User: The target is a type II toxin-antitoxin system HicB family antitoxin from Peptostreptococcus.

Target sequence: MLNTPYAIAIKEVEGKYHVHIPDFDIATQVDDVDQAIKMGKHMTQIMMAHYREEGKNLPEPFSTDIKVGDYDAVFSI

Starting antibody Fv, numbered sequentially along each chain: VH: DVQLQESGPSLVKPSQTLSLTCSVTGDSITNNFWSWIRKFPGNRLEYMGYVYNDENIEYNPSLKSRISITRDTSKNQYYLDLNSVTTEDTATYYCANLLGIYWGQGTLVTVSA VL: DIVLTQSPATLSVTPGNSVSLSCRASQSVSSWLHWYQQKSHESPRLLIKYATTLQSGIPSRFSGSGSGTDFTLSINSVETEDFGMYFCQQLFDPPPTFGGGTKLEIK

This is the structural model for those sequences.
Amino acid sequence: MLNTPYAIAIKEVEGKYHVHIPDFDIATQVDDVDQAIKMGKHMTQIMMAHYREEGKNLPEPFSTDIKVGDYDAVFSI
Amino acid sequence: DVQLQESGPSLVKPSQTLSLTCSVTGDSITNNFWSWIRKFPGNRLEYMGYVYNDENIEYNPSLKSRISITRDTSKNQYYLDLNSVTTEDTATYYCANLLGIYWGQGTLVTVSA
Amino acid sequence: DIVLTQSPATLSVTPGNSVSLSCRASQSVSSWLHWYQQKSHESPRLLIKYATTLQSGIPSRFSGSGSGTDFTLSINSVETEDFGMYFCQQLFDPPPTFGGGTKLEIK
Repeated sequence: MLNTPYAIAIKEVEGKYHVHIPDFDIATQVDDVDQAIKMGKHMTQIMMAHYREEGKNLPEPFSTDIKVGDYDAVFSI
Repeated sequence: DVQLQESGPSLVKPSQTLSLTCSVTGDSITNNFWSWIRKFPGNRLEYMGYVYNDENIEYNPSLKSRISITRDTSKNQYYLDLNSVTTEDTATYYCANLLGIYWGQGTLVTVSA
Repeated sequence: DIVLTQSPATLSVTPGNSVSLSCRASQSVSSWLHWYQQKSHESPRLLIKYATTLQSGIPSRFSGSGSGTDFTLSINSVETEDFGMYFCQQLFDPPPTFGGGTKLEIK
């Protein structure tokens, strides 16, 4: 049983949805909130697979308690 | 060394469920993201979905109403169920890990009356 | 879905010559693009991961370049065992998608 609570933070700016995954230093943007959610989950899973394949321990979440005021939505998988 | 092997029927009738098994040796199935990919006649590849655990399963939206990917850690196997098949589901089916490093040999499934 | 367009569809080459295969994405995939080789009656083999990184065990005559929407697989001094199909795959935007392939054949 593995718990990987990596934060996925989304903020709308000027009609774009910025997706930030700080534990993996990922930032991207999309035009749609549903796509932003899917991208965030997908990118997190790809990075988890990448660390596993390289034989590395998953990074420790350095923040699962991101300030909500800085973002429109914060969730984890 | 990690090896994957598909097994299941080579012929399925329309409207039935296509069920395949991927047997994994050389590592625990809990250590990777495991996917199903199919290749249609004419060399078109389609990513079907992947499973990590009960909370991390992703399906191609084009298949979401018909597809189920599950695993059995005690047997070190994972499975594909594709419901309500038609002749357009005729393809070679591969199991592979998400990053595409390990692949099975592929199994041709023909959907025909 | 992100569409990957590979060109040319077929490439005829004399062994010993070098070739480049193109993969163009309908929108940016950053560097999250893999290249695979598939020979007749075999499963795909990962050649290049993340646009430019050579997979372990793959000969150094294979290399990848590009980012964003425009990607190239290069084979320096093609050998007879290199003939077959080549596919690109993006892992940036779900679902992962593949290009239509380039067939590399002997001239």

Model: All structures and binding effects here are computed predictions, not laboratory measurements.

User: The first step puts isoleucine in place of light-chain Ser31 and phenylalanine in place of light-chain Pro94. Is this a stronger binder?

Model: No, it is predicted to be far weaker. Ser31 has no steady contact, but Pro94 rests against target Lys38, Met39 and His42. The variant cannot be placed reliably, perhaps because that spot needs proline's compact, rigid ring.

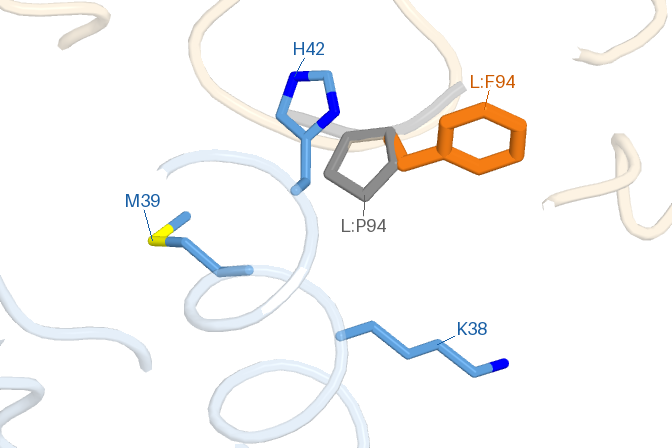
Phenylalanine in place of light-chain Pro94, with the old side chain gray, the new orange, and target Lys38, Met39 and His42 blue. Dashes in these pictures mark polar contacts in a single prediction; the text follows the consensus of the predictions, so the two can differ.

User: Would arginine in place of heavy-chain Ile101, with tyrosine in place of light-chain Trp32, outcompete the starting design?

Model: Yes, it is predicted to, and it becomes the incumbent. Arg101 lies against target Glu53, as isoleucine does. Tyr32 keeps target Met43 and Ile46 but gives up Ile26 and Met47. Heavy-chain Leu99 and light-chain Tyr50 gain contact with target His50, so the smaller ring may let neighboring loops settle closer.

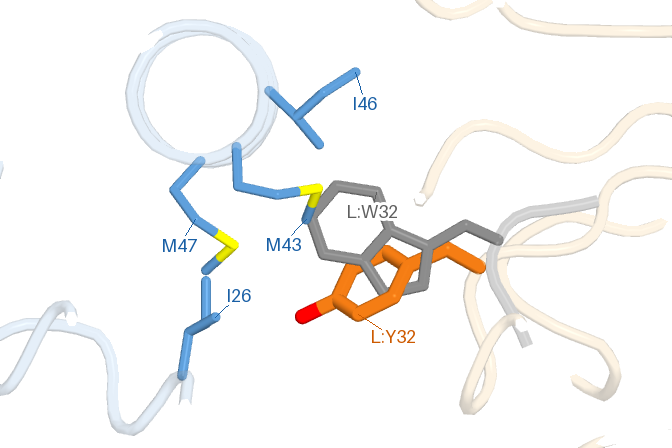
Tyrosine in place of light-chain Trp32, with target Ile26, Met43, Ile46 and Met47.

User: I'm worried serine in place of heavy-chain Leu99 and lysine in place of light-chain Phe92 might wreck binding. Should I be?

Model: Yes, binding is predicted to worsen sharply. Leu99 covers target Ile46, Ala49, His50 and Glu53, while Phe92 covers target Thr28, Met39 and Met43. No trustworthy complex emerges, plausibly because polar replacements suit these largely hydrophobic patches poorly.

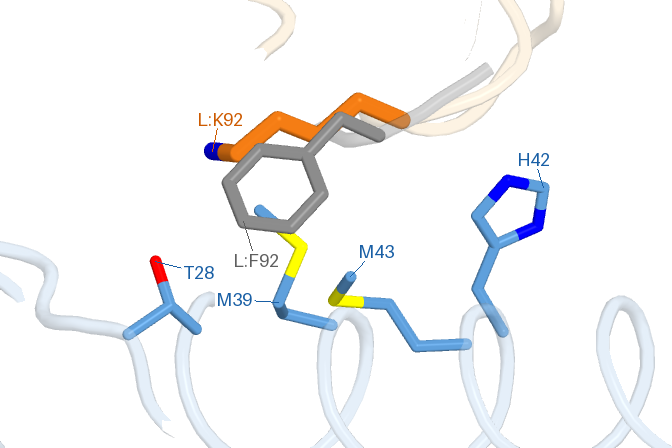
Lysine in place of light-chain Phe92, with target Thr28, Met39, His42 and Met43.

User: Should I expect a boost from tyrosine in place of heavy-chain Phe33 and leucine in place of heavy-chain Tyr52?

Model: No, expect little change, so the incumbent stays. Tyr33 keeps target Gln45 and Ala49 but loses Leu2. Leu52 trades contacts with target Leu2 and Arg52, including a hydrogen bond, for packing against Gln45.

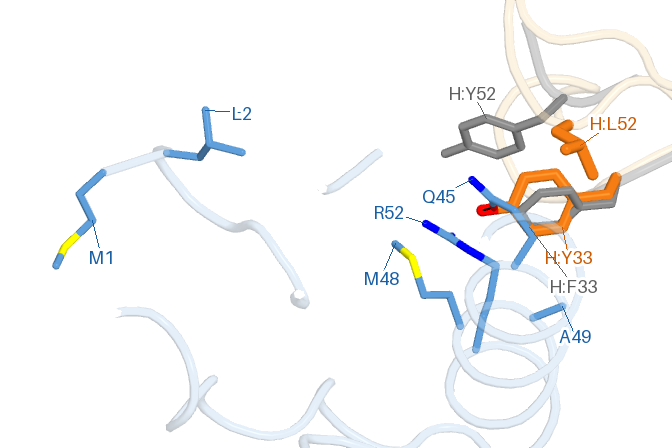
Tyrosine and leucine in place of heavy-chain Phe33 and Tyr52, with target Leu2, Gln45, Ala49 and Arg52.

User: With isoleucine in place of heavy-chain Leu99 and valine in place of light-chain Tyr32, does the variant retain less affinity?

Model: Yes, far less is predicted. Ile99 keeps target Ala49 and Glu53 but loses Ile46 and His50. Val32 loses target Met43 and Ile46. Both replacements are hydrophobic, which suggests that shape and reach matter too.

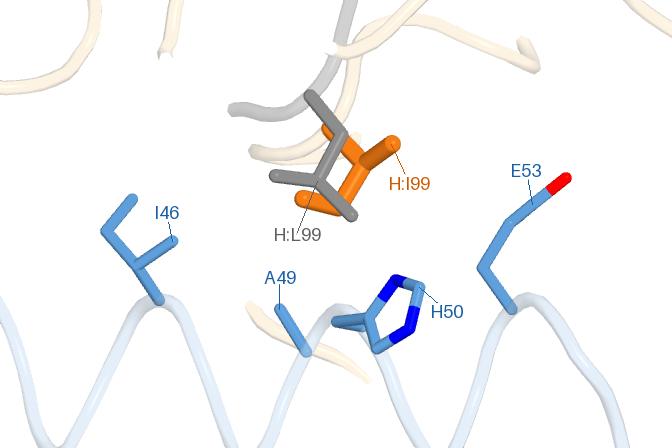
Isoleucine in place of heavy-chain Leu99, with target Ile46, Ala49, His50 and Glu53.

User: Does aspartate in place of heavy-chain Leu98, with methionine in place of light-chain Leu91, make a stronger binder?

Model: No, it is predicted to be much weaker. Both leucines touch target Ile46, and Leu91's backbone hydrogen-bonds to target His42. The variant's placement is uncertain, but burying a charge beside Ile46 could be costly.

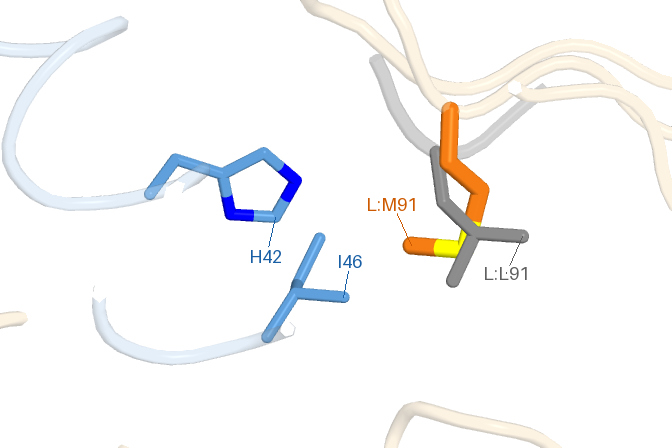
Methionine in place of light-chain Leu91, with target His42 and Ile46.

User: Would lysine in place of heavy-chain Tyr50, with isoleucine in place of heavy-chain Leu98, outcompete the incumbent?

Model: Plausibly not; they are modelled as evenly matched, and the incumbent stays. Lys50 preserves the hydrogen bonds to target His42 and Gln45. Ile98 keeps target Ile46 and adds Gln45 and Ala49, while heavy-chain Asn56 loses its bond to Gln45.

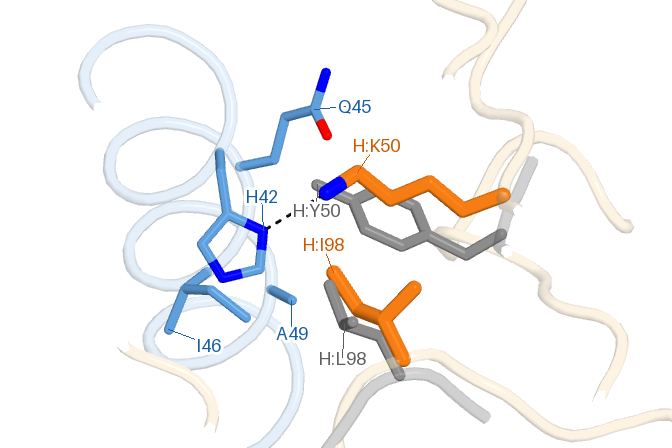
Lysine and isoleucine in place of heavy-chain Tyr50 and Leu98, with target His42, Gln45, Ile46 and Ala49.

User: Should I worry about tyrosine in place of heavy-chain Phe33 and methionine in place of light-chain Pro96?

Model: No, binding is predicted to improve, and this becomes the incumbent. Tyr33 loses target Leu2 but adds a hydrogen bond to Gln45, and Met96 keeps proline's contact with target His42. Heavy-chain Glu58 now bonds to His42, while heavy-chain Tyr50 loses its bonds to His42 and Gln45. This rearranged polar network may explain the gain, though neither substitution is tested alone.

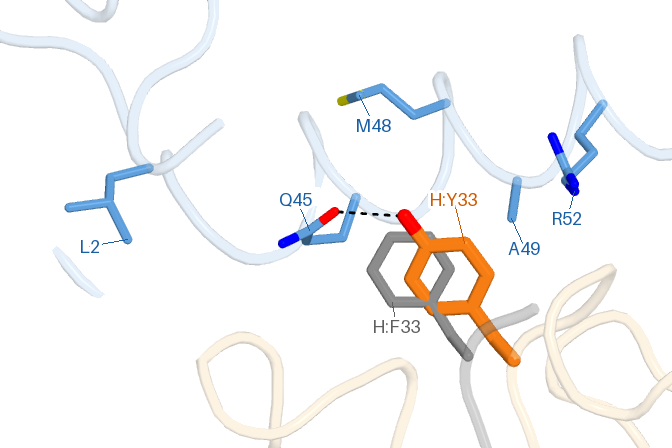
Tyrosine in place of heavy-chain Phe33, with target Leu2, Gln45 and Ala49.

User: Should I expect leucine in place of heavy-chain Tyr33 and lysine in place of light-chain Pro94 to boost binding?

Model: No, expect a steep decline, with no dependable binding geometry. Leucine's side chain cannot hydrogen-bond to target Gln45. Pro94 bonds through its backbone to target Gln35 and sits against Lys38, which might repel another lysine.

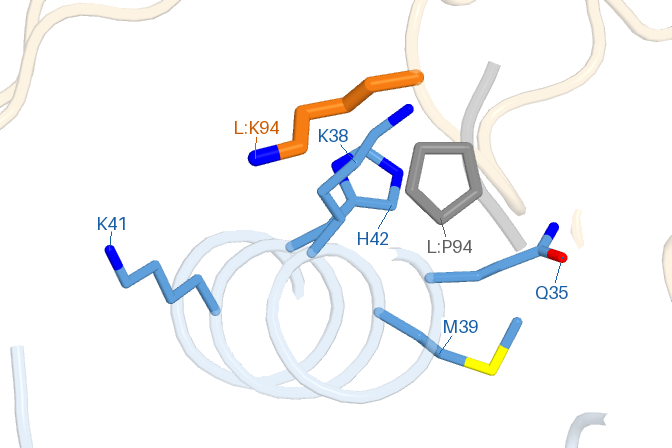
Lysine in place of light-chain Pro94, with target Gln35, Lys38, Met39 and His42.

User: With arginine in place of heavy-chain Tyr33 and tyrosine in place of light-chain Leu91, is less affinity retained?

Model: No, predicted affinity is about the same, and the incumbent stays. Arg33 still hydrogen-bonds to target Gln45 and touches Ala49. Tyr91 preserves the packing against target Ile46 and the bond to His42, which comes from the backbone and so can survive a side-chain swap.

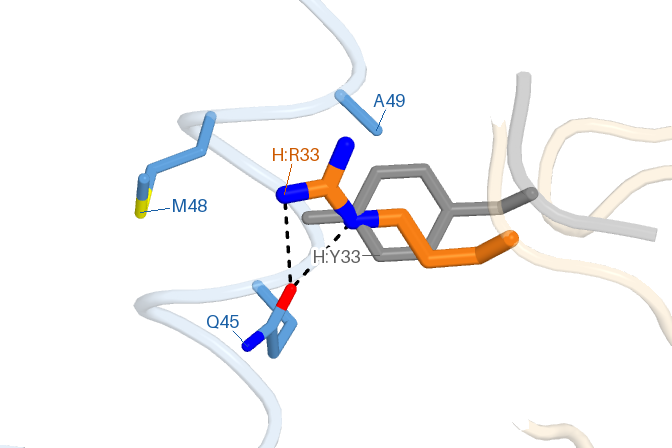
Arginine in place of heavy-chain Tyr33, with target Gln45, Met48 and Ala49.

User: Does phenylalanine in place of light-chain Tyr50, with glutamine in place of light-chain Pro94, give a stronger binder?

Model: No, the prediction is a far weaker one. Phe50 gains target Ile46 but, lacking a hydroxyl, loses the bond to His50. Gln94 keeps target His42 and drops Gln35, Lys38 and Met39. All three Pro94 replacements fare badly, which implicates the proline, although each comes with another substitution.

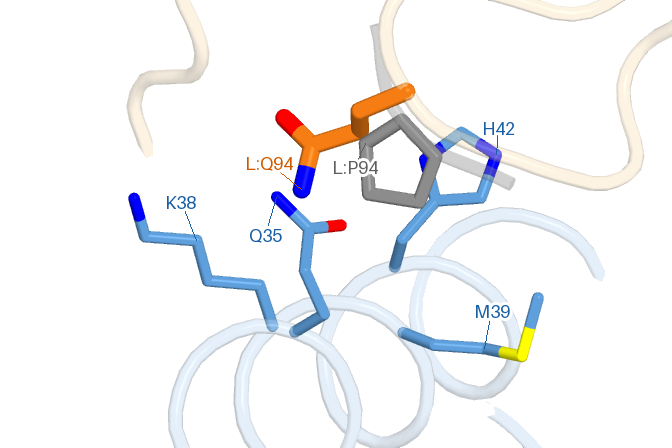
Glutamine in place of light-chain Pro94, with target Gln35, Lys38, Met39 and His42.

User: Would lysine in place of heavy-chain Tyr33, with tyrosine in place of light-chain Phe92, outcompete the incumbent?

Model: No, it is expected to lose. Lys33 maintains the contacts with target Gln45 and Ala49. Tyr92 hydrogen-bonds to target Thr28 but leaves Met43, hinting that hydrophobic coverage is worth more here.

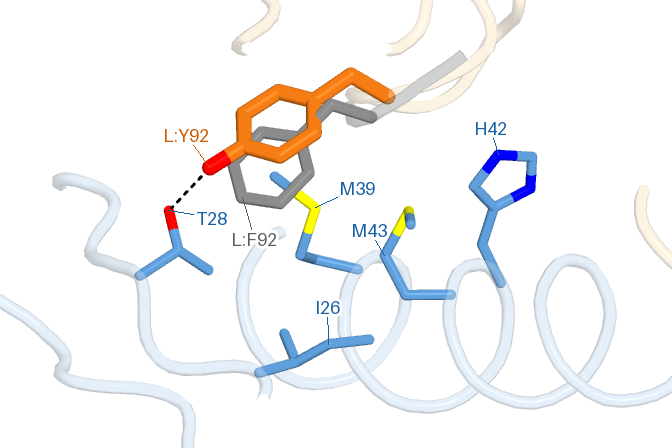
Tyrosine in place of light-chain Phe92, with target Thr28, Met39 and Met43.

User: Might tyrosine in place of heavy-chain Thr30 and alanine in place of light-chain Tyr32 harm binding?

Model: Yes, it is predicted to worsen. Position 30 has no steady contact either way. In this incumbent Tyr32 touches target Met43 and Met47, which alanine seems too short to reach. Light-chain Tyr50 also loses its bond to target His50.

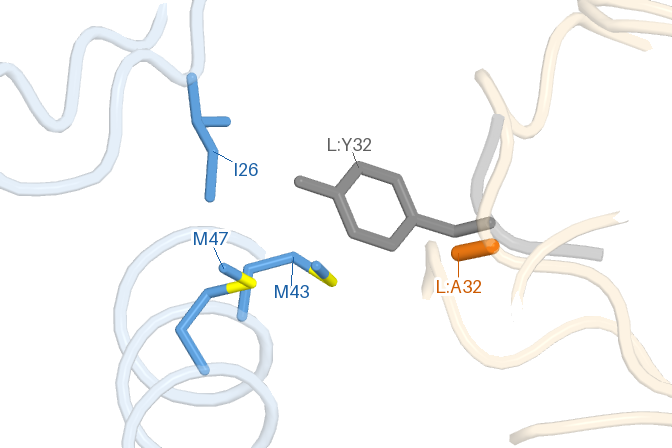
Alanine in place of light-chain Tyr32, with target Ile26, Met43 and Met47.

User: Should I expect a boost from phenylalanine in place of heavy-chain Tyr33 and isoleucine in place of heavy-chain Asn56?

Model: No, expect a decline. Both positions still touch target Gln45 but stop hydrogen-bonding to it. Heavy-chain Tyr50 regains its bond there, apparently without making up the loss.

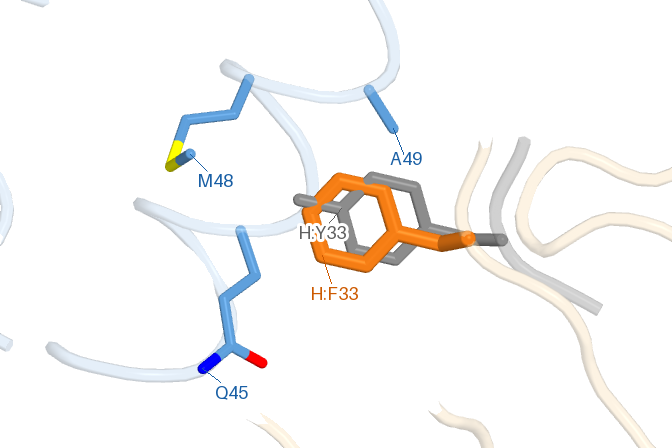
Phenylalanine in place of heavy-chain Tyr33, with target Gln45, Met48 and Ala49.

User: With serine in place of heavy-chain Thr30 and isoleucine in place of heavy-chain Arg101, does the variant retain less affinity?

Model: No, computed affinity is about equal, and the incumbent stays. Position 30 still lacks steady contact, and Ile101 touches target Glu53 as arginine does. This suggests light-chain Tyr32 supplies most of the second step's gain. Hydrogen bonds to target Gln45 and Glu53 switch partners without evident cost.

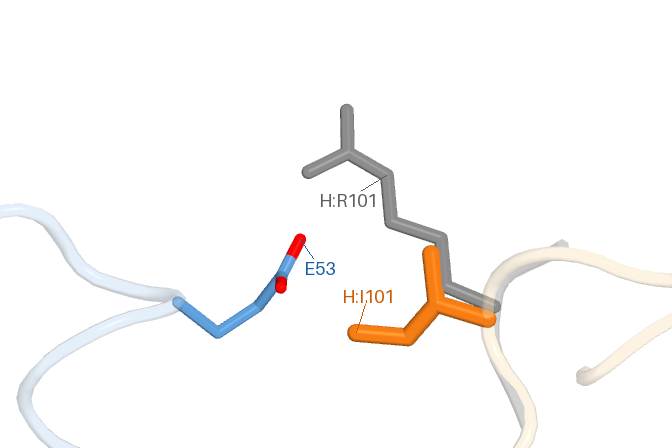
Isoleucine in place of heavy-chain Arg101, with target Glu53.

User: Which design is best overall?

Model: The one from the eighth step, carrying heavy-chain Tyr33 and Arg101 with light-chain Tyr32 and Met96. It is predicted to bind far better than the starting design, with moderate confidence in the interface.

Final design: VH: DVQLQESGPSLVKPSQTLSLTCSVTGDSITNNYWSWIRKFPGNRLEYMGYVYNDENIEYNPSLKSRISITRDTSKNQYYLDLNSVTTEDTATYYCANLLGRYWGQGTLVTVSA VL: DIVLTQSPATLSVTPGNSVSLSCRASQSVSSYLHWYQQKSHESPRLLIKYATTLQSGIPSRFSGSGSGTDFTLSINSVETEDFGMYFCQQLFDPPMTFGGGTKLEIK

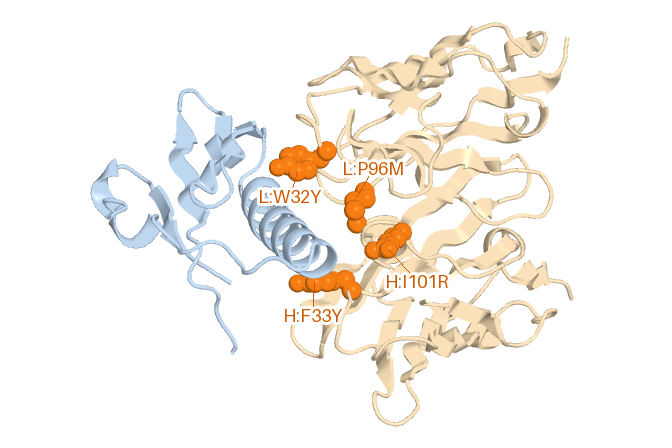
The final complex, with the target pale blue, the binder pale orange and the substituted side chains as orange spheres.

User: What does this target want from a binder?

Model: The predictions favor close packing over target Met39, Met43, Ile46 and Ala49: an aromatic ring at light-chain 32, phenylalanine at light-chain 92, leucine at heavy-chain 99 and an aliphatic residue at heavy-chain 98. They also favor keeping light-chain Pro94 against target Lys38, Met39 and His42.

The polar residues along that helix appear to want hydrogen-bond partners, such as heavy-chain Tyr33 and Asn56 for target Gln45, heavy-chain Glu58 for target His42, and light-chain Tyr50 for target His50. Paired substitutions leave individual causes uncertain, but the predictions argue against replacing light-chain Pro94, putting small side chains at light-chain 32, adding charge to the hydrophobic patches or stripping hydrogen-bonding groups from around target Gln45.